Notebook: a nanobody against an HPr domain-containing protein

Target, an HPr domain-containing protein from Spirochaetaceae (possibly one domain of a longer protein): MEKTSAIIHNEKGIHVRPSGLIFKAIMGYSGTIIVTKDGVDTEINDIISILTLGLGHNCQIEISVNGENEKEMIGILKGLFEKSYEFEEQ
Starting binder, a nanobody (VHH): QVQLQESGGGLVQAGGSLRLSCAASGSSISSSAVGWYRQAPGKQREFVAISDSRYSLEAGSVKGRFTISRDNAKNTVYLQMNSLEPEDTAVYYCNVLRGNRLYWGQGTQVTVSA

Computed backbone of the complex, before any changes:
Amino acid sequence: MEKTSAIIHNEKGIHVRPSGLIFKAIMGYSGTIIVTKDGVDTEINDIISILTLGLGHNCQIEISVNGENEKEMIGILKGLFEKSYEFEEQ
Amino acid sequence: QVQLQESGGGLVQAGGSLRLSCAASGSSISSSAVGWYRQAPGKQREFVAISDSRYSLEAGSVKGRFTISRDNAKNTVYLQMNSLEPEDTAVYYCNVLRGNRLYWGQGTQVTVSA
């Protein structure tokens, strides 16, 4: 099991586009991914579970990954949660 | 506060098309994420498509065949389903995310015959 923290840098938070990219990255992963926000654990396994976290700018979360290639997966997830998306769109 | 009503389901032959509607009342959904999910008998509910005011995403299993769209003047989101296959048979639900709360419609049955 790997754990890391992440801070949401995107000014608009984790809306449909960032959530879609995170969902595409986890699609087909056989392990378990849990995001902890304010002490509440949520398993993320589809785009709606990501969106309902309500992750806004500067929100801090913990990411837990348990499964095959968990080190690679957690690194990808940290990058995607922390990425600033507005500048790449414009 | 917001209420959702799906429509447009029915029986269709394989290769055919249907357009589902998700009409919202009580509140505007123009700034909200609205999604489509489906559930076949004995299976878990599965993501189909989602849209907000700027972006949309379709599940890989339906990409190229299904398209989500919206008409904000009618407070309605659509799912255009083309090249339907028997495996698409399911109850289709729409949902909307408002204030970090998820509101669901009651569902519409889609049956695709061989």

Both chains are numbered sequentially along the sequence shown, so nanobody positions do not follow an antibody scheme. HPr proteins are best known as phosphate carriers in bacterial sugar uptake. The structures here are models, and the direction of every binding change is a computer prediction that no measurement has confirmed.

The site on the target is largely helical and greasy, with V16, G20, F23, I47, I48 and L51 exposed to the binder. Around it lie polar and charged residues: K12, H15, R17, K37, D46 and E89. In the starting model, binder framework residues Y37 and F47 cover I48 and the F23/I47 pair. From CDR2, I50 meets I47, D52 meets V16, L57 lies on G20, and Y55 reaches H15, R17 and E89, with a hydrogen bond to E89. R54 sits near K12, positive beside positive. From CDR3, L97 rests on L51 and L102 on I48. This starting binder is the first incumbent.

1. The first design makes one change in CDR3, L102->K. It ranks far lower, and the incumbent stays. L102 of the binder rests on the target's I48, one nonpolar side chain against another. The model does not place K102 reliably, so its new contacts cannot be read. A likely reason for the drop is that lysine brings a positive charge to a greasy spot.

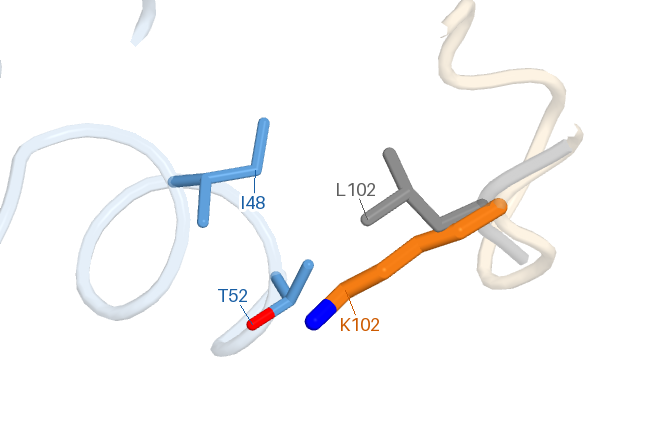
L102->K laid onto the earlier design's pose, near target residues I48 and T52, with the old side chain in gray, the new one in orange and the target's residues in blue. In every panel, a dashed line is a polar contact in that particular model; only those that persist from model to model count as bonds in the text.

2. Three CDR2 changes arrive together: R54->L + Y55->V + L57->E. The set is predicted to be strongly damaging and is not kept. Before it, R54 sits near K12, Y55 holds H15, R17 and E89, and L57 lies on G20. None of the three replacements has a trustworthy position in the model. The glutamate may well hurt, since it puts a charge where a nonpolar side chain was, but the loss cannot be divided among the three.

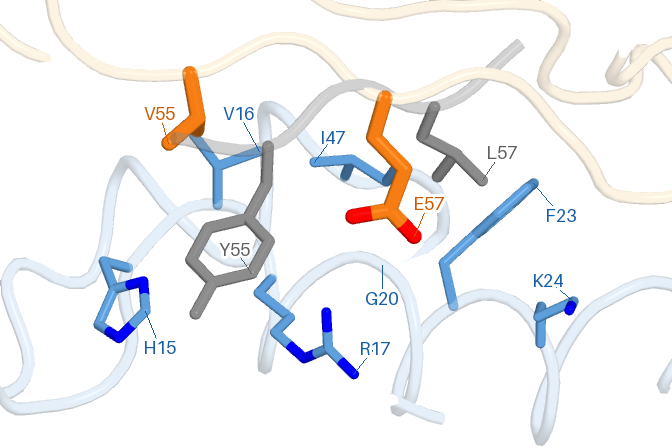
Y55->V and L57->E, with target residues H15, V16, R17, G20, F23, K24 and I47.

3. The next design changes only Y55->W, again in CDR2. Computed binding goes down, and the incumbent is unchanged. Y55 touches H15, R17 and E89 and hydrogen-bonds to E89; where W55 would settle is unclear from the model. Tryptophan is the larger side chain, and the space here may not suit it.

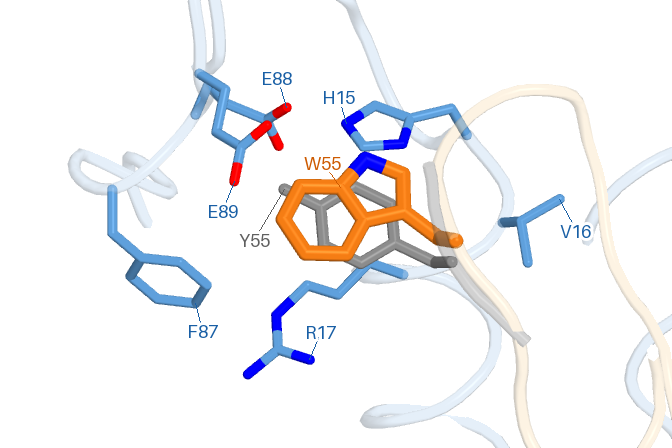
Y55->W, with target residues H15, V16, R17, F87, E88 and E89.

4. This design combines A33->P + V34->A in CDR1 with Y55->G in CDR2. It ranks far higher and becomes the new incumbent. A33 only grazes V16, whereas P33 sits against L51, a nonpolar match that may contribute. Position 34 has no lasting contact with the target before or after. G55 gives up the tyrosine's hold on H15 and E89 and keeps just a light touch on V16 and R17. Nearby, the side chain of D52 now hydrogen-bonds to the backbone of V16, and R54 lies along K12 and H15, while L57 loses its firm contact with G20. The three changes are not separated, so none can claim the gain.

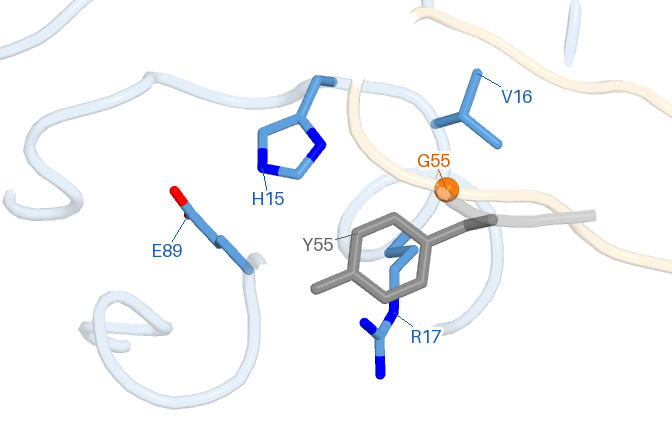
Y55->G, with target residues H15, V16, R17 and E89.

5. In CDR3, L97->Y is tried alone. It is predicted to be very harmful, and the incumbent from design 4 stands. On paper little is lost: Y97 still meets L51 and T52, as L97 does, while I50 gains I47 and W104 gains I48. The contacts therefore do not explain the fall. Tyrosine is bulkier and more polar than leucine, which may carry a cost that a contact tally misses.

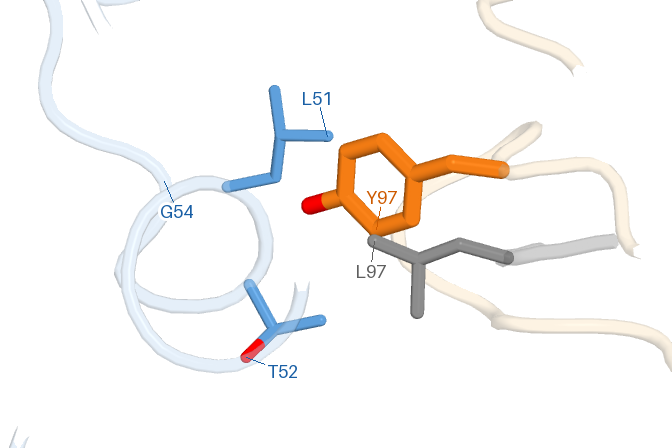
L97->Y, with target residues L51, T52 and G54.

6. Position 102 is revisited with L102->M. The design ranks lower and is set aside. M102 still covers I48, and W104 reaches I48 as well, so the contacts give no reason for the loss. Both side chains are nonpolar, but methionine is the more flexible, and holding it in place may cost something.

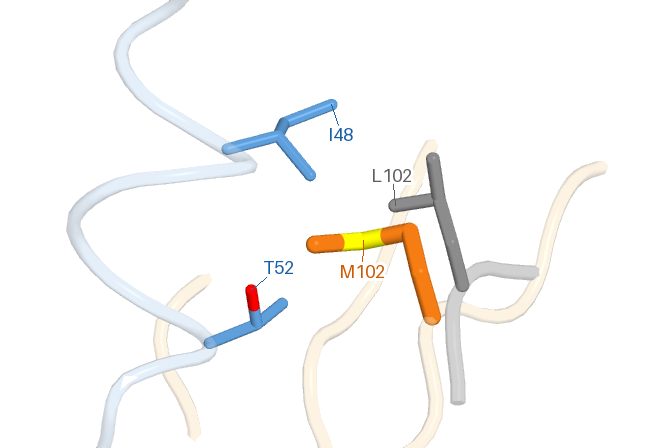
L102->M, with target residues I48 and T52.

7. The single change L97->I returns to the middle of CDR3. It is predicted to be advantageous, and this design becomes the incumbent. I97 keeps the contacts with L51 and T52 and adds one with I48. Leucine and isoleucine are equally greasy and equal in size, so the benefit presumably comes from the different shape of the side chain.

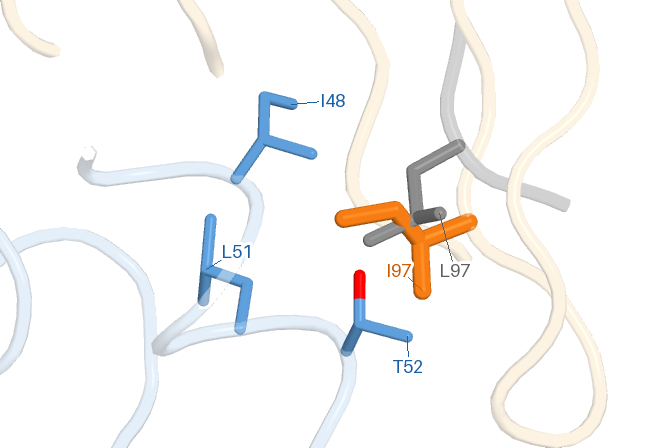
L97->I, with target residues I48, L51 and T52.

8. Three CDR3 changes come together: I97->V + N100->T + L102->F. Computed binding goes down, and I97, N100 and L102 all remain in the incumbent. V97 holds the same three residues as I97: I48, L51 and T52. N100 lightly touches K37, T52, L53 and G54; T100 keeps only the brush with T52. F102 stays on I48 and adds T52, and N95 now meets I48. Contacts are mostly kept or gained, so they do not account for the result, and the set does not show which change is to blame.

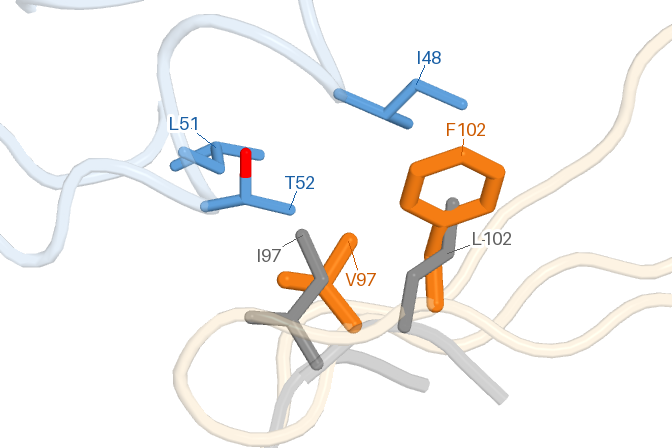
I97->V and L102->F, with target residues I48, L51 and T52.

9. A small CDR2 change follows, S56->A. It is predicted to be tolerated, ranking about level with the incumbent, which is retained. S56 makes only slight contact with V16 and R17, and A56 keeps the one with V16. The serine's hydroxyl apparently matters little here.

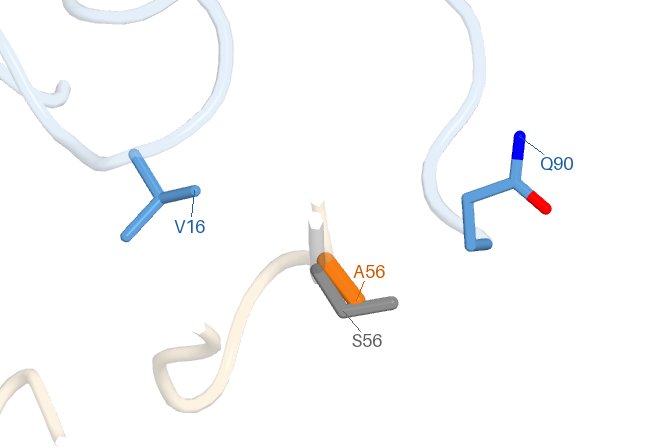
S56->A, with target residues V16 and Q90.

10. Now L57->R is tested by itself in CDR2. It ranks far lower, and L57 stays. In the incumbent, L57 sits lightly by V16, G20 and I47. The model gives no dependable position for R57. A long, positively charged side chain is probably a poor exchange for leucine beside such nonpolar neighbors.

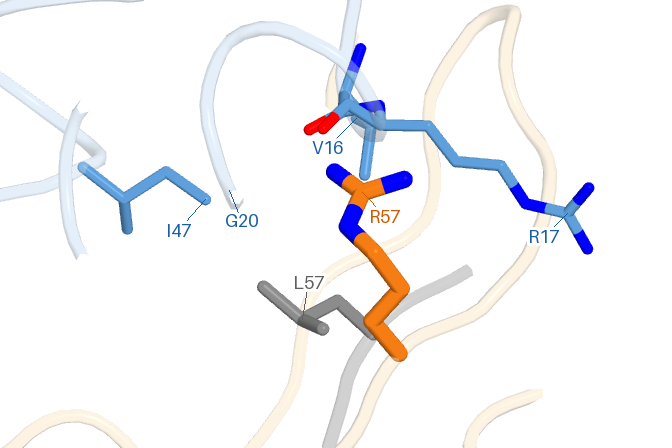
L57->R laid onto the earlier design's pose, with target residues V16, R17, G20 and I47.

11. One change in each loop makes up the next design: P33->M + R54->E + N100->F. The combination is predicted to be severely damaging and is dropped. It replaces P33 on L51, R54 along K12 and H15, and N100 with its light touches on K37, T52, L53 and G54. All three new side chains are poorly defined in the model. Glutamate near K12 looks attractive by charge alone, yet the set fails, and nothing here shows which member is responsible.

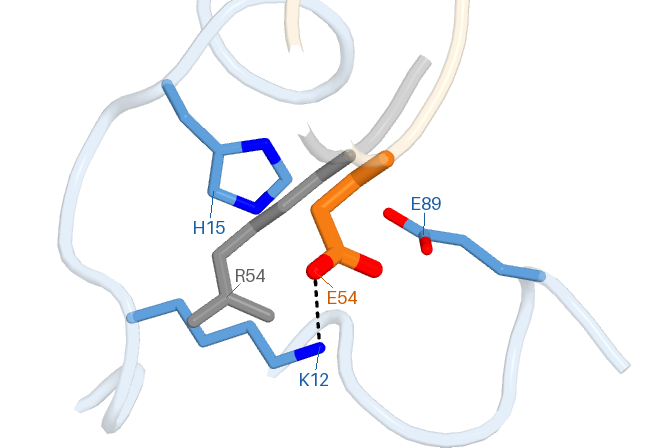
R54->E, with target residues K12, H15 and E89.

12. Another spread-out set is S32->A + R54->Y + R98->V. It is predicted to be harmless, with no real shift in rank, so the incumbent is kept. Positions 32 and 98 have no lasting contact with the target in either version. Y54 lies on K12 and H15 just as R54 does, which may be why its loss of charge makes little difference.

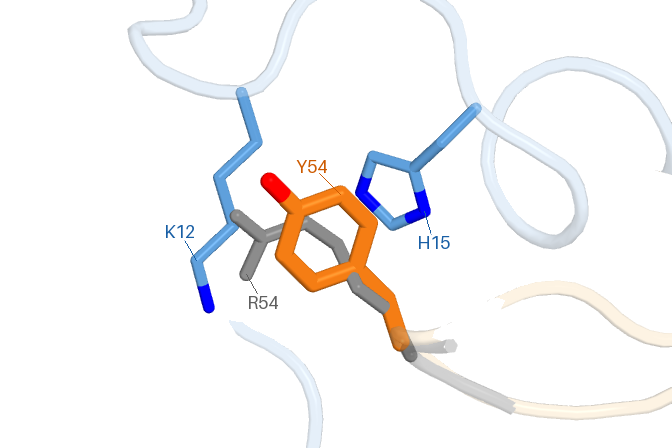
R54->Y, with target residues K12 and H15.

13. This design joins S28->D + P33->V in CDR1 with G55->H in CDR2. It ranks far lower and is not carried forward. Position 28 stays clear of the target. V33 keeps L51 and adds V16, and H55 gains contact and a hydrogen bond with E89. In exchange, I50 moves from V16 to I47, and R54 lets go of H15. Those shifts may outweigh the gains, but the three changes remain tangled.

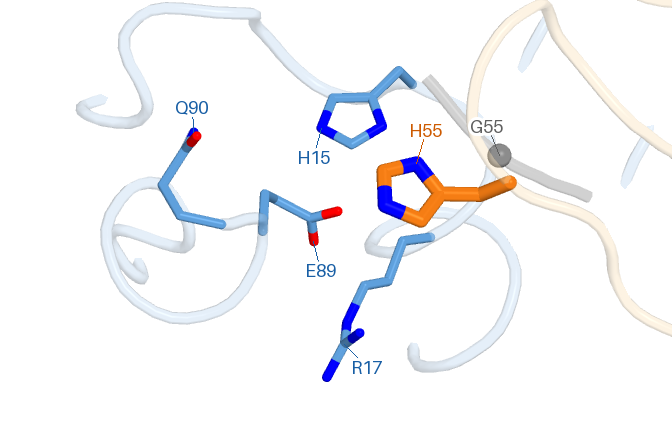
G55->H, with target residues H15, R17, E89 and Q90.

14. L102->F is now made alone. It is predicted to be heavily damaging, and L102 remains. F102 still covers I48 and also touches T52, so the contacts do not explain the result. The ring is larger than leucine and may crowd the site. With this change harmful by itself, it becomes a strong suspect in design 8.

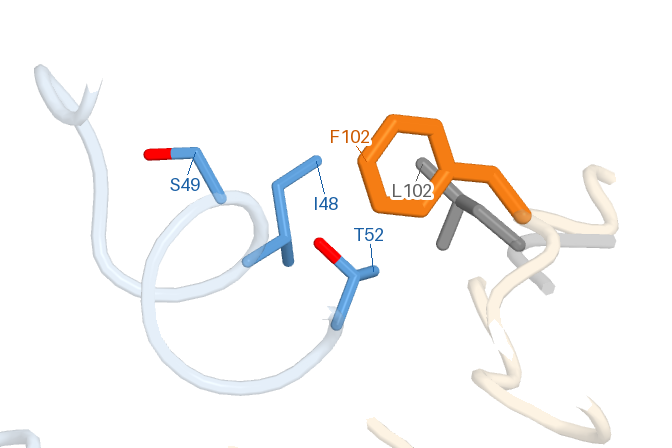
L102->F, with target residues I48, S49 and T52.

15. I97->V, also part of design 8, gets its own test. Computed binding holds about level, and the incumbent keeps I97. V97 retains L51 and T52 but loses I48. The two side chains are similar in shape and both nonpolar, which probably explains the tolerance; the I48 contact does not seem decisive.

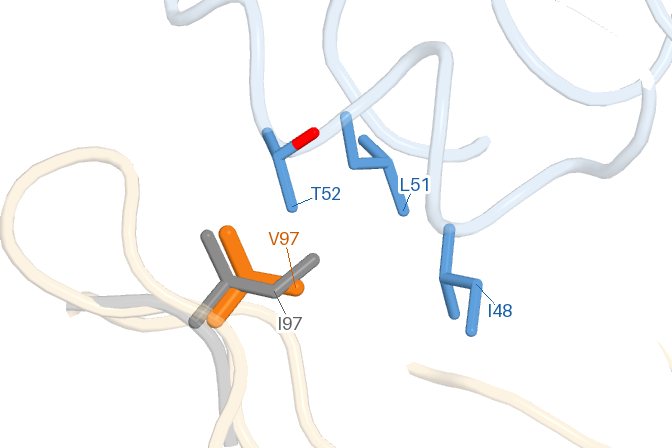
I97->V, with target residues I48, L51 and T52.

16. G55->H is separated from its partners in design 13. It ranks lower, and G55 stays. H55 gains a firmer contact with R17, while I50 loses V16 and R54 loses H15. The added bulk may disturb these neighbors. The drop is smaller than in design 13, so the histidine may account for only part of that result.

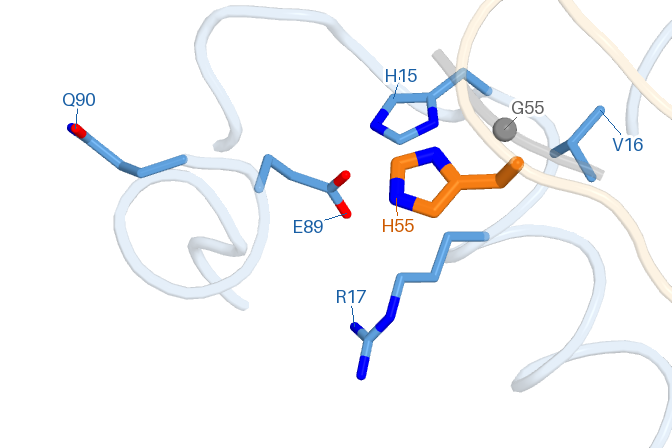
G55->H, with target residues H15, V16, R17, E89 and Q90.

17. The change N95->W places a large aromatic ring at the start of CDR3. It is predicted to be highly damaging, and N95 is retained. N95 only skims I48, and W95 has no reliable position in the model. Its size is the likely difficulty.

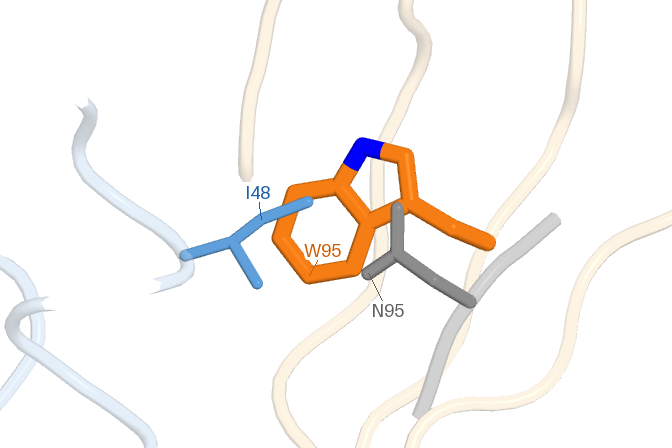
N95->W, with target residue I48.

The best design overall is the one from design 7, carrying A33->P + V34->A + Y55->G + L97->I relative to the start: QVQLQESGGGLVQAGGSLRLSCAASGSSISSSPAGWYRQAPGKQREFVAISDSRGSLEAGSVKGRFTISRDNAKNTVYLQMNSLEPEDTAVYYCNVIRGNRLYWGQGTQVTVSA

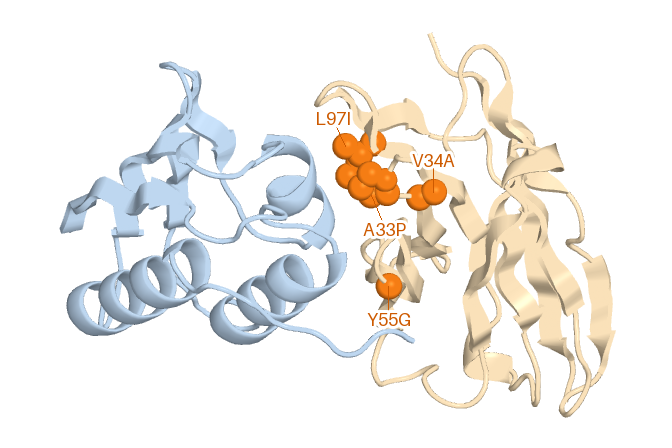
The whole final complex, with the target in pale blue, the binder in pale orange and the side chains that differ from the start as orange spheres.

What this target wants from a binder, as far as the predictions favor anything, is a close nonpolar fit on V16, I47, I48 and L51, with polar contacts at the edge. Position 102 is the strictest: leucine on I48 outranks lysine, methionine and phenylalanine, so staying nonpolar is not enough. Position 97 favors a branched aliphatic side chain on L51 and T52; isoleucine and valine rank about level, leucine lower, and tyrosine far below leucine. Position 57 favors leucine over arginine, and glutamate there appears only within a failed set.

Position 55 seems to favor little bulk. Tryptophan ranks below tyrosine and histidine below glycine, though glycine itself arrived with two other changes. Proline at 33, on L51, belongs to that same successful group, so its own share is unknown. Position 54 accepts arginine or, within a neutral set, tyrosine along K12 and H15; leucine and glutamate occur only in failed sets and are unproven either way. Position 56 is forgiving, and 95 should not take a tryptophan. D52, bonded to the backbone of V16, and Y37, F47 and I50 also carry the modelled interface but were never varied, so keeping them is the cautious choice. The wider lesson is that added contacts do not guarantee a better rank: several changes here keep or gain them and still fall.